Minibinder mutations against a PIN domain-containing protein

Target, a PIN domain-containing protein: MRVFLDTNILLDCLLERGPLSKDSRLCFKSCVGKGIIMLMSDLSVANINYITRKDYNRAEFNAAILKLTEFVDIVEVGSSYILEALYLDWKDFEDSLQYLSAMQAQADCIVTRNIKDYEASALEVLTPHDFISKYL

Starting binder: ESREELYKEAKKLLKKLKKSRKNGGSEEEIQKDYKKGKDFLDKVFDSDNGSAFSFFFFLYLLQLVAILAELKKSQ

Predicted structure:
Amino acid sequence: MRVFLDTNILLDCLLERGPLSKDSRLCFKSCVGKGIIMLMSDLSVANINYITRKDYNRAEFNAAILKLTEFVDIVEVGSSYILEALYLDWKDFEDSLQYLSAMQAQADCIVTRNIKDYEASALEVLTPHDFISKYL
Amino acid sequence: ESREELYKEAKKLLKKLKKSRKNGGSEEEIQKDYKKGKDFLDKVFDSDNGSAFSFFFFLYLLQLVAILAELKKSQ
């Protein structure tokens, strides 16, 4: 089983966000325990660097991402997906890129806090809690 | 238990399990180490503490989860 984690799920794991971190980290732990393949886009890595710049210095960020890639595979957002994402006209452009990268990486589902943002997805979209309840 | 004490315990368990995997051991020793690791993970993840830890401590916990999953498959 292949699960795509959106940028916000990764941020919830990387930061101390109370219940959000608990849910995301439990999802992460359960995937590792069951041998479920976790995926993230290369776009997410760049966005995480910018978003966490006040939480992690560069050395900490580099170490965190290097270690994260031992558990999560980075998948490419290809150039052809930029044009497709523009035509999809999703409310959140970044989410459309993540969706298309998940499709190309043959993800079985997308895990996100914001199911509404992926309303048009052809893939199953679940919160961390609902993913754990359904598959773990 | 403080965050620092849990971190030291996780590091110690991880080192022991990695060494046991590399060198092998009796089935009895492996089962003892597995139970010790599982009980520690249950303690940490069954409480609200999972949200209070740094990501780097969480990474140590993930490594422990991965090793325990491998040991379980060998049973």

All structures and mutational effects were predicted by computation, and none was measured experimentally.

1. The first trial applied S51G+F53V+Q63S+K73R to the binder. S51 had packed against target G18 and K22, and F53 had made a backbone hydrogen bond to target R25. Q63 had grazed target K67 and F71, while K73 had no steady contact. The combination was computed to be unfavorable. No reliable pose emerged, and no single mutation could be blamed.

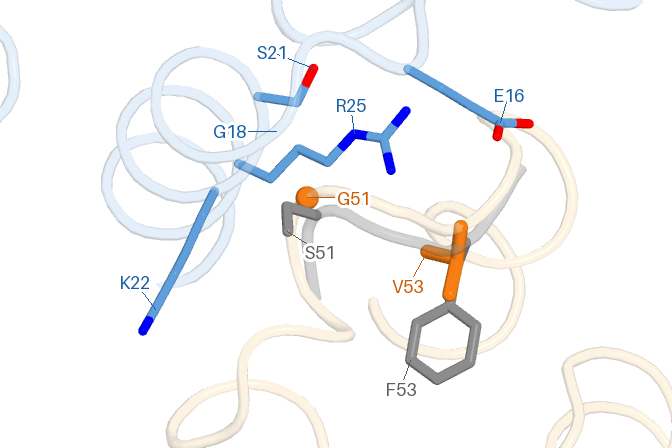
S51G and F53V near target G18, K22 and R25, with old side chains gray, new ones orange and target residues blue. Here and below, any dashes link polar atoms that lie close in one sampled model; some don't hold up in repeat predictions, and the text doesn't count them.

2. F45A+F55L+F58Q+A69V altered residues lying against target K29 (from F45), C13, L14 and A64 (from F55), R25 and F28 (from F58), and G33 (from A69). This variant was expected to be a much weaker binder. It could not be placed confidently, plausibly because so much aromatic surface disappeared at once.

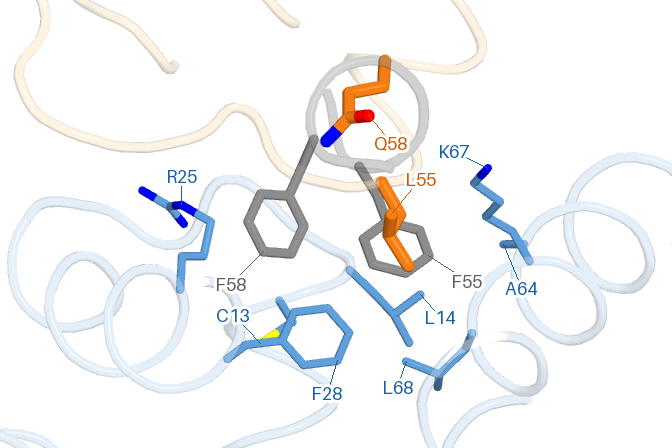
F55L and F58Q near target C13, L14, R25 and F28.

3. Before R3L+S51D+S54A+L59F, R3 formed a salt bridge with target E16, and S54 brushed target E16 and R25. S51 met target G18 and K22, and L59 met target K67 and F71. The change was computed to be strongly unfavorable. The pose became uncertain; the removed charge pair or extra bulk at 59 may have contributed.

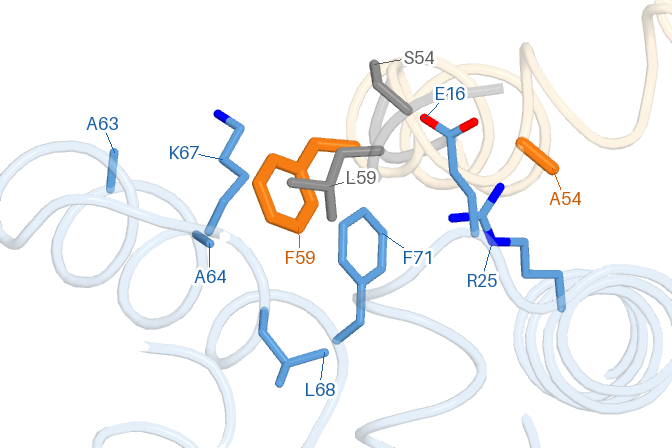
L59F and S54A, overlaid on the earlier pose, near target E16, R25, K67 and F71.

4. Q31N shortened a helix 2 side chain with no steady target contact. It was computed to be about neutral, and the parent sequence stayed. N31 made no lasting contact either, as suited a conservative exchange outside the interface.

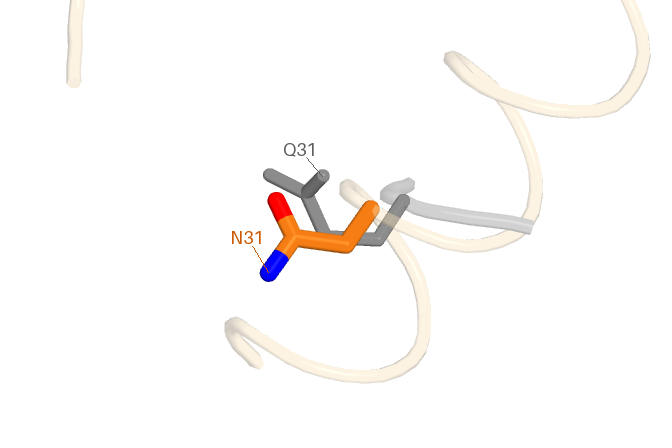
Q31N, with no target residue close enough to draw.

5. Q31N+G50I+S51G+F53I paired that mutation with changes in helix 3 and the following loop. G50 and F53 had made backbone hydrogen bonds to target R25, and S51 had rested on target G18 and K22. Expected to be a stronger binder, this variant became the parent sequence. Both bonds to R25 survived, I50 packed on target K22 and R25, and G51 formed a backbone-to-backbone hydrogen bond with target G18. Elsewhere, F45 reached target L26 and F58 reached target C13. Isoleucine probably covered the aliphatic stems of the basic residues while glycine let the backbones approach, though neither was tested alone.

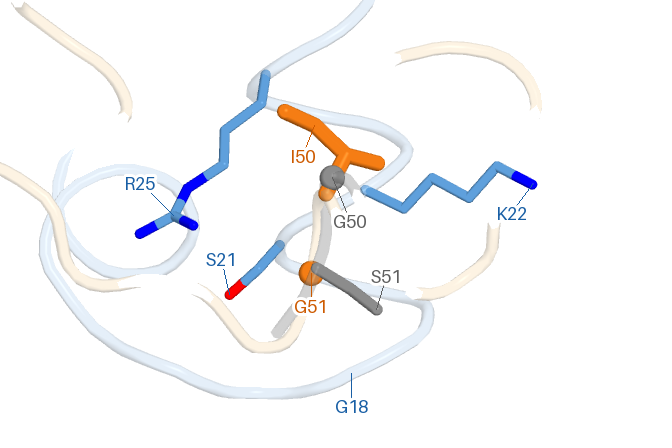
S51G and G50I near target G18, S21, K22 and R25.

6. F55Y added a hydroxyl to the helix 4 ring that sat against target C13, L14, A64 and L68. The result was expected to be a far weaker binder. No dependable pose remained, suggesting that this nonpolar pocket lacked room or a hydrogen-bond partner for the hydroxyl.

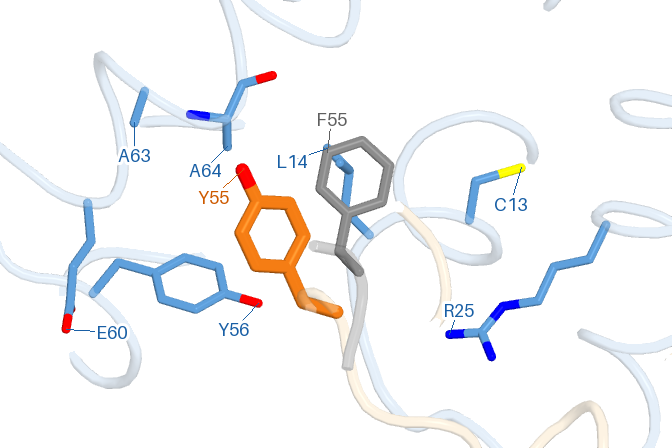
F55Y near target C13, L14 and A64.

7. In D46N+K73R, the old aspartate had only grazed target K22, and the lysine had no steady contact. The pair was computed to be favorable and entered the parent sequence. N46 still grazed K22, R73 remained unengaged, and L62 lost its packing on target K29. These contacts did not explain the gain.

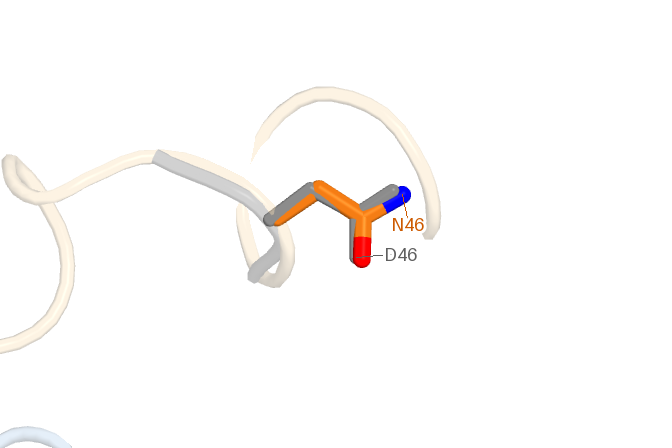
D46N, with no target residue near enough to show.

8. A69N enlarged the helix 4 residue that lay against target G33. It was computed to be highly unfavorable. The model gave no trustworthy pose. Glycine lets a partner helix come close, so a larger, polar amide probably did not fit.

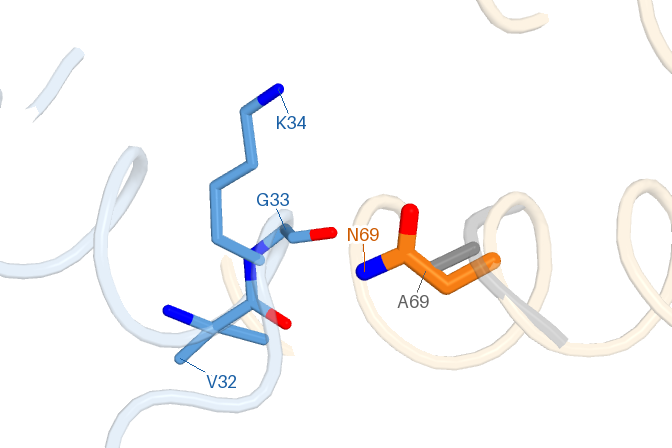
A69N, overlaid on the earlier pose, near target V32, G33 and K34.

9. L62R replaced a leucine packed against target F28, V32 and F71. A much weaker binder was expected. The placement was unreliable, likely because a positive charge now faced a hydrophobic patch bordered by basic residues.

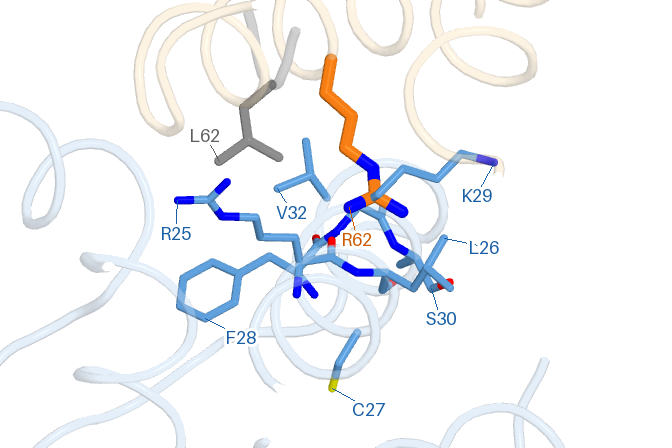
L62R, overlaid on the earlier pose, near target F28, K29 and V32.

10. S54H+F56L+F58Y+V65D changed the serine skimming target E16 and R25, along with three helix 4 residues. F56 had covered target A63 and A64, F58 target C13, R25 and F28, and V65 target K29 and V32. Together the mutations were computed to be very unfavorable. No pose was convincing; polar groups at 58 and 65 may have disrupted nonpolar packing.

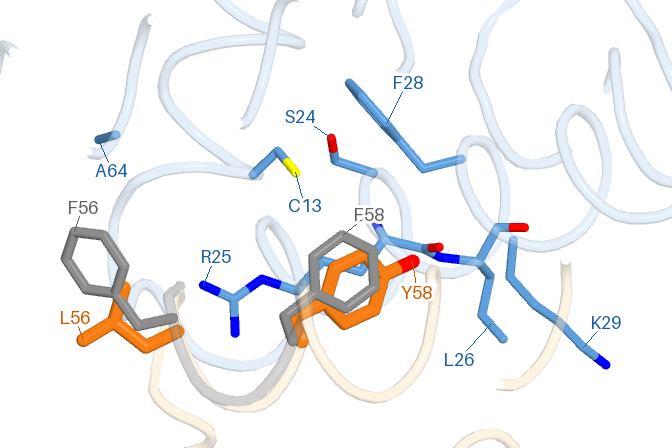
F56L and F58Y, overlaid on the earlier pose, near target C13, R25, F28 and A64.

11. N49I put a hydrophobic side chain at a helix 3 position without steady target contact. The variant was expected to be a stronger binder and became the parent sequence. I49 had no steady contact either, so any benefit was presumably indirect, perhaps through the binder's local structure.

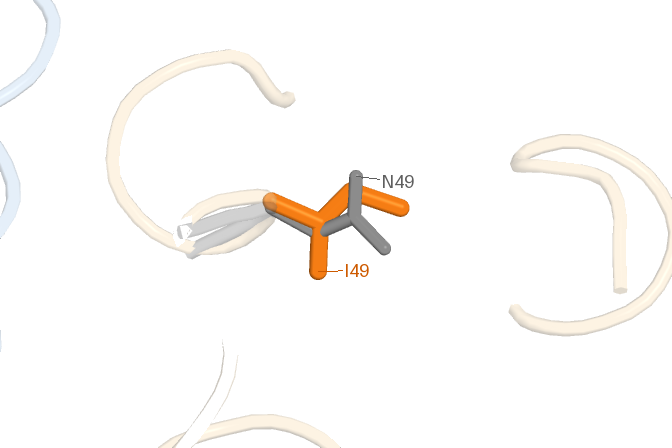
N49I, with no target residue within drawing range.

12. I50N+F58E+V65I+A66S came next. I50 had packed on target K22 and R25, with a backbone bond to the latter, and F58 on target C13, R25 and F28. V65 had met target K29 and V32, and A66 had brushed V32. The set was computed to be strongly unfavorable. Its pose was unresolved, possibly because polar residues displaced the hydrophobic cover around target R25.

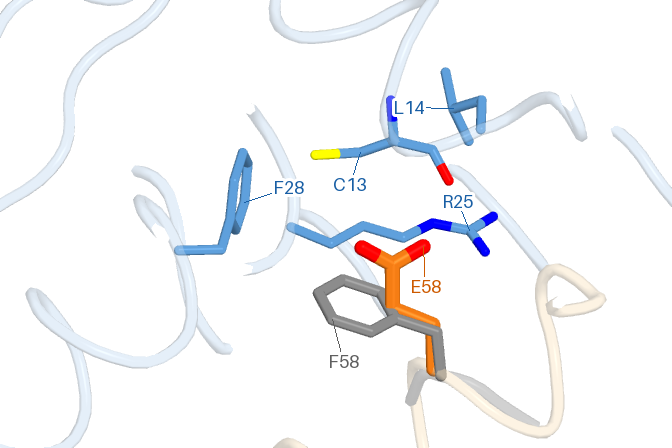
F58E, overlaid on the earlier pose, near target C13, L14, R25 and F28.

13. F45L+F55Y altered the ring on target L26 and K29 and the ring in the target pocket of C13, L14, A64 and L68. This was expected to be a far weaker binder, and it lacked a credible pose. F55Y alone had done likewise, leaving the effect of F45L unknown.

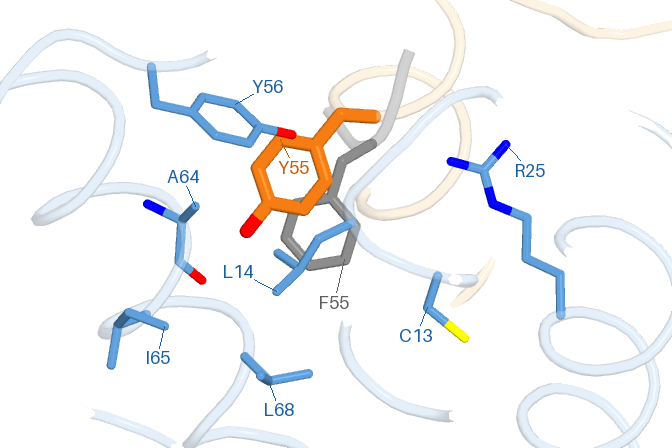
F55Y, overlaid on the earlier pose, near target C13, L14, A64 and L68.

14. I53D charged the loop residue whose backbone bonded to target R25. Computation rated it very unfavorable. Despite the nearby arginine, no confident arrangement appeared. Phenylalanine and isoleucine had both supported the bond, so a bulky hydrophobic side chain may have helped shape the loop.

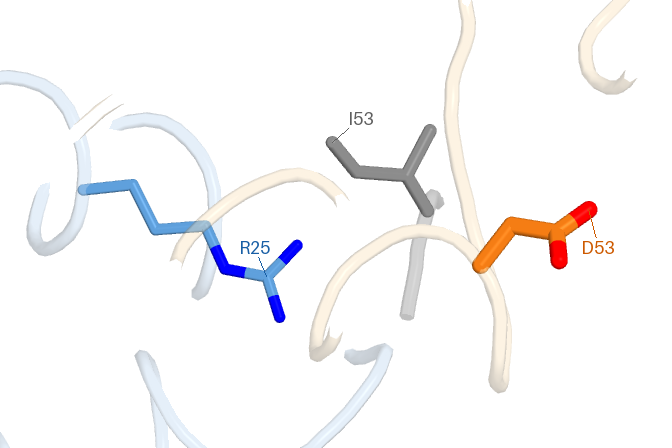
I53D, overlaid on the earlier pose, beside target R25.

15. F58E+L62I changed residues that both touched target F28, with F58 also on target C13 and R25, and L62 on target F71. The pair was computed to be markedly unfavorable. The binder adopted a different pose, in which E58 packed and formed a salt bridge with target K29, and I62 met target K29 and V32. The new charge pair apparently could not replace the lost aromatic packing.

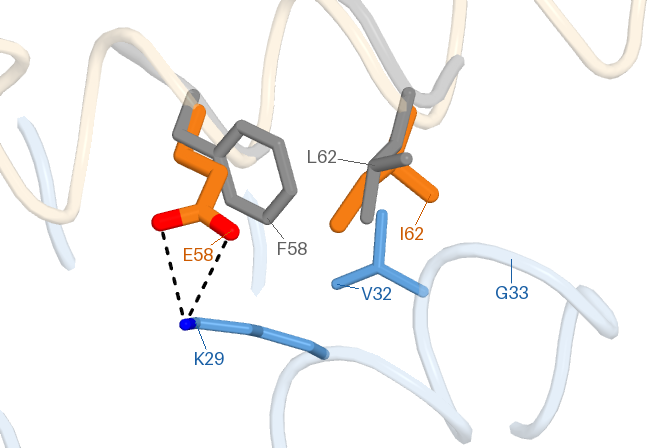
L62I and F58E near target K29, V32 and G33, with the old binder overlaid on the new pose.

16. With D42N+F56E+F58V+V65I, the affected contacts were a light touch on target K29 (from D42) and packing on target A63 and A64 (from F56), C13, R25 and F28 (from F58), and K29 and V32 (from V65). A much weaker binder was expected. No clear pose was found, plausibly reflecting the loss of both rings.

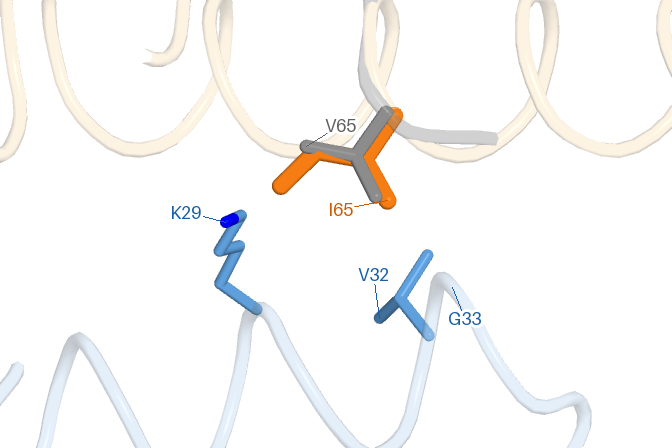
V65I, overlaid on the earlier pose, near target K29, V32 and G33.

17. S47W+F55Y enlarged a loop serine that grazed target K22 and revisited the ring against target C13, L14, A64 and L68. The pairing was computed to be highly unfavorable. The pose was again uncertain, so tryptophan did not rescue F55Y, though its own effect stayed unclear.

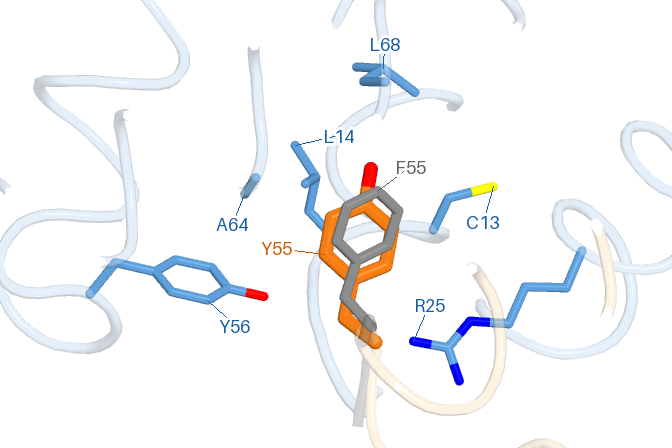
F55Y, overlaid on the earlier pose, near target C13, L14, Y56 and L68.

18. G51N added a side chain where the binder's backbone bonded to that of target G18. The mutant was expected to be a far weaker binder. It could not be positioned reliably. Serine had fitted here without that bond, so asparagine may have been too large for the close approach.

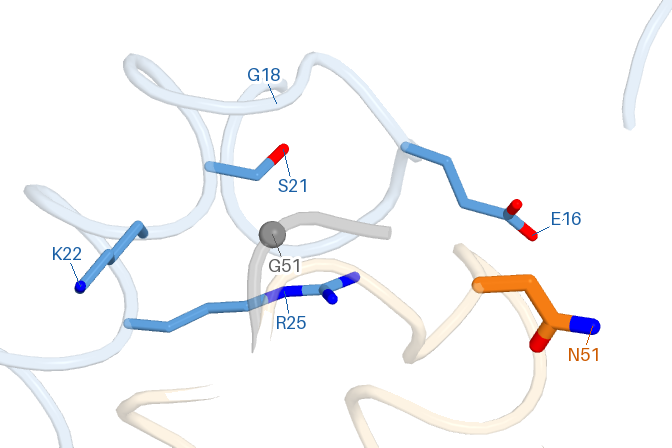
G51N, overlaid on the earlier pose, near target G18, K22 and R25.

19. G51D+F55Q+L59M+L62R altered the same glycine, bonded to target G18, and much of the helix 4 face. F55 had filled the pocket at target C13, L14, A64 and L68, L59 had met target K67 and F71, and L62 target F28 and F71. The combination was computed to be strongly unfavorable, with no reliable pose. L62R had sufficed for that alone, and polar residues at 51 and 55 probably fitted poorly too.

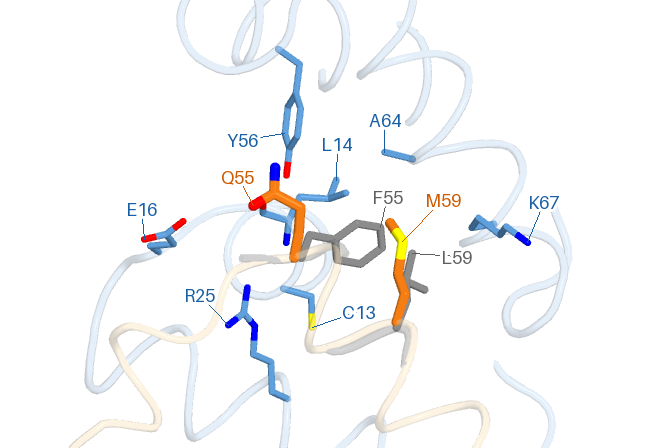
F55Q and L59M, overlaid on the earlier pose, near target C13, L14, A64 and K67.

The best design came from trial 11 and carried Q31N+D46N+N49I+G50I+S51G+F53I+K73R. It had a confidently modelled interface and was expected to be a much stronger binder than the start.

Final binder: ESREELYKEAKKLLKKLKKSRKNGGSEEEINKDYKKGKDFLDKVFNSDIIGAISFFFFLYLLQLVAILAELKRSQ

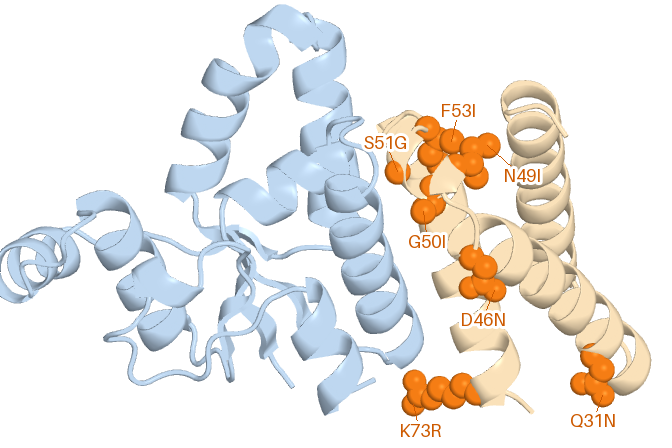
The final complex, with the target pale blue, the binder pale orange and side chains differing from the start as orange spheres.

For this target, the predictions favored a hydrophobic helix 4 face: F55 in the pocket of target C13, L14, A64 and L68, F58 on target C13, R25 and F28, and L62 on target F28 and F71. A small A69 suited target G33. Binder F45, F56, L59 and V65 extended the nonpolar packing, but were never changed alone. Around helix 3, the favored arrangement had I50 across target K22 and R25, glycine at 51 against target G18, and a hydrophobic residue at 53, with the backbones of 50 and 53 bonding to R25. Binder D48 also formed a salt bridge with target K22 in the final model.

The clearest things to avoid were tyrosine at 55, arginine at 62, aspartate at 53, and asparagine at 51 or 69. Every variant that replaced F58 was also computed to be unfavorable, although each carried other mutations. Even beside the target's basic residues, the predictions favored keeping close nonpolar packing and backbone hydrogen bonds over trading them for acidic side chains.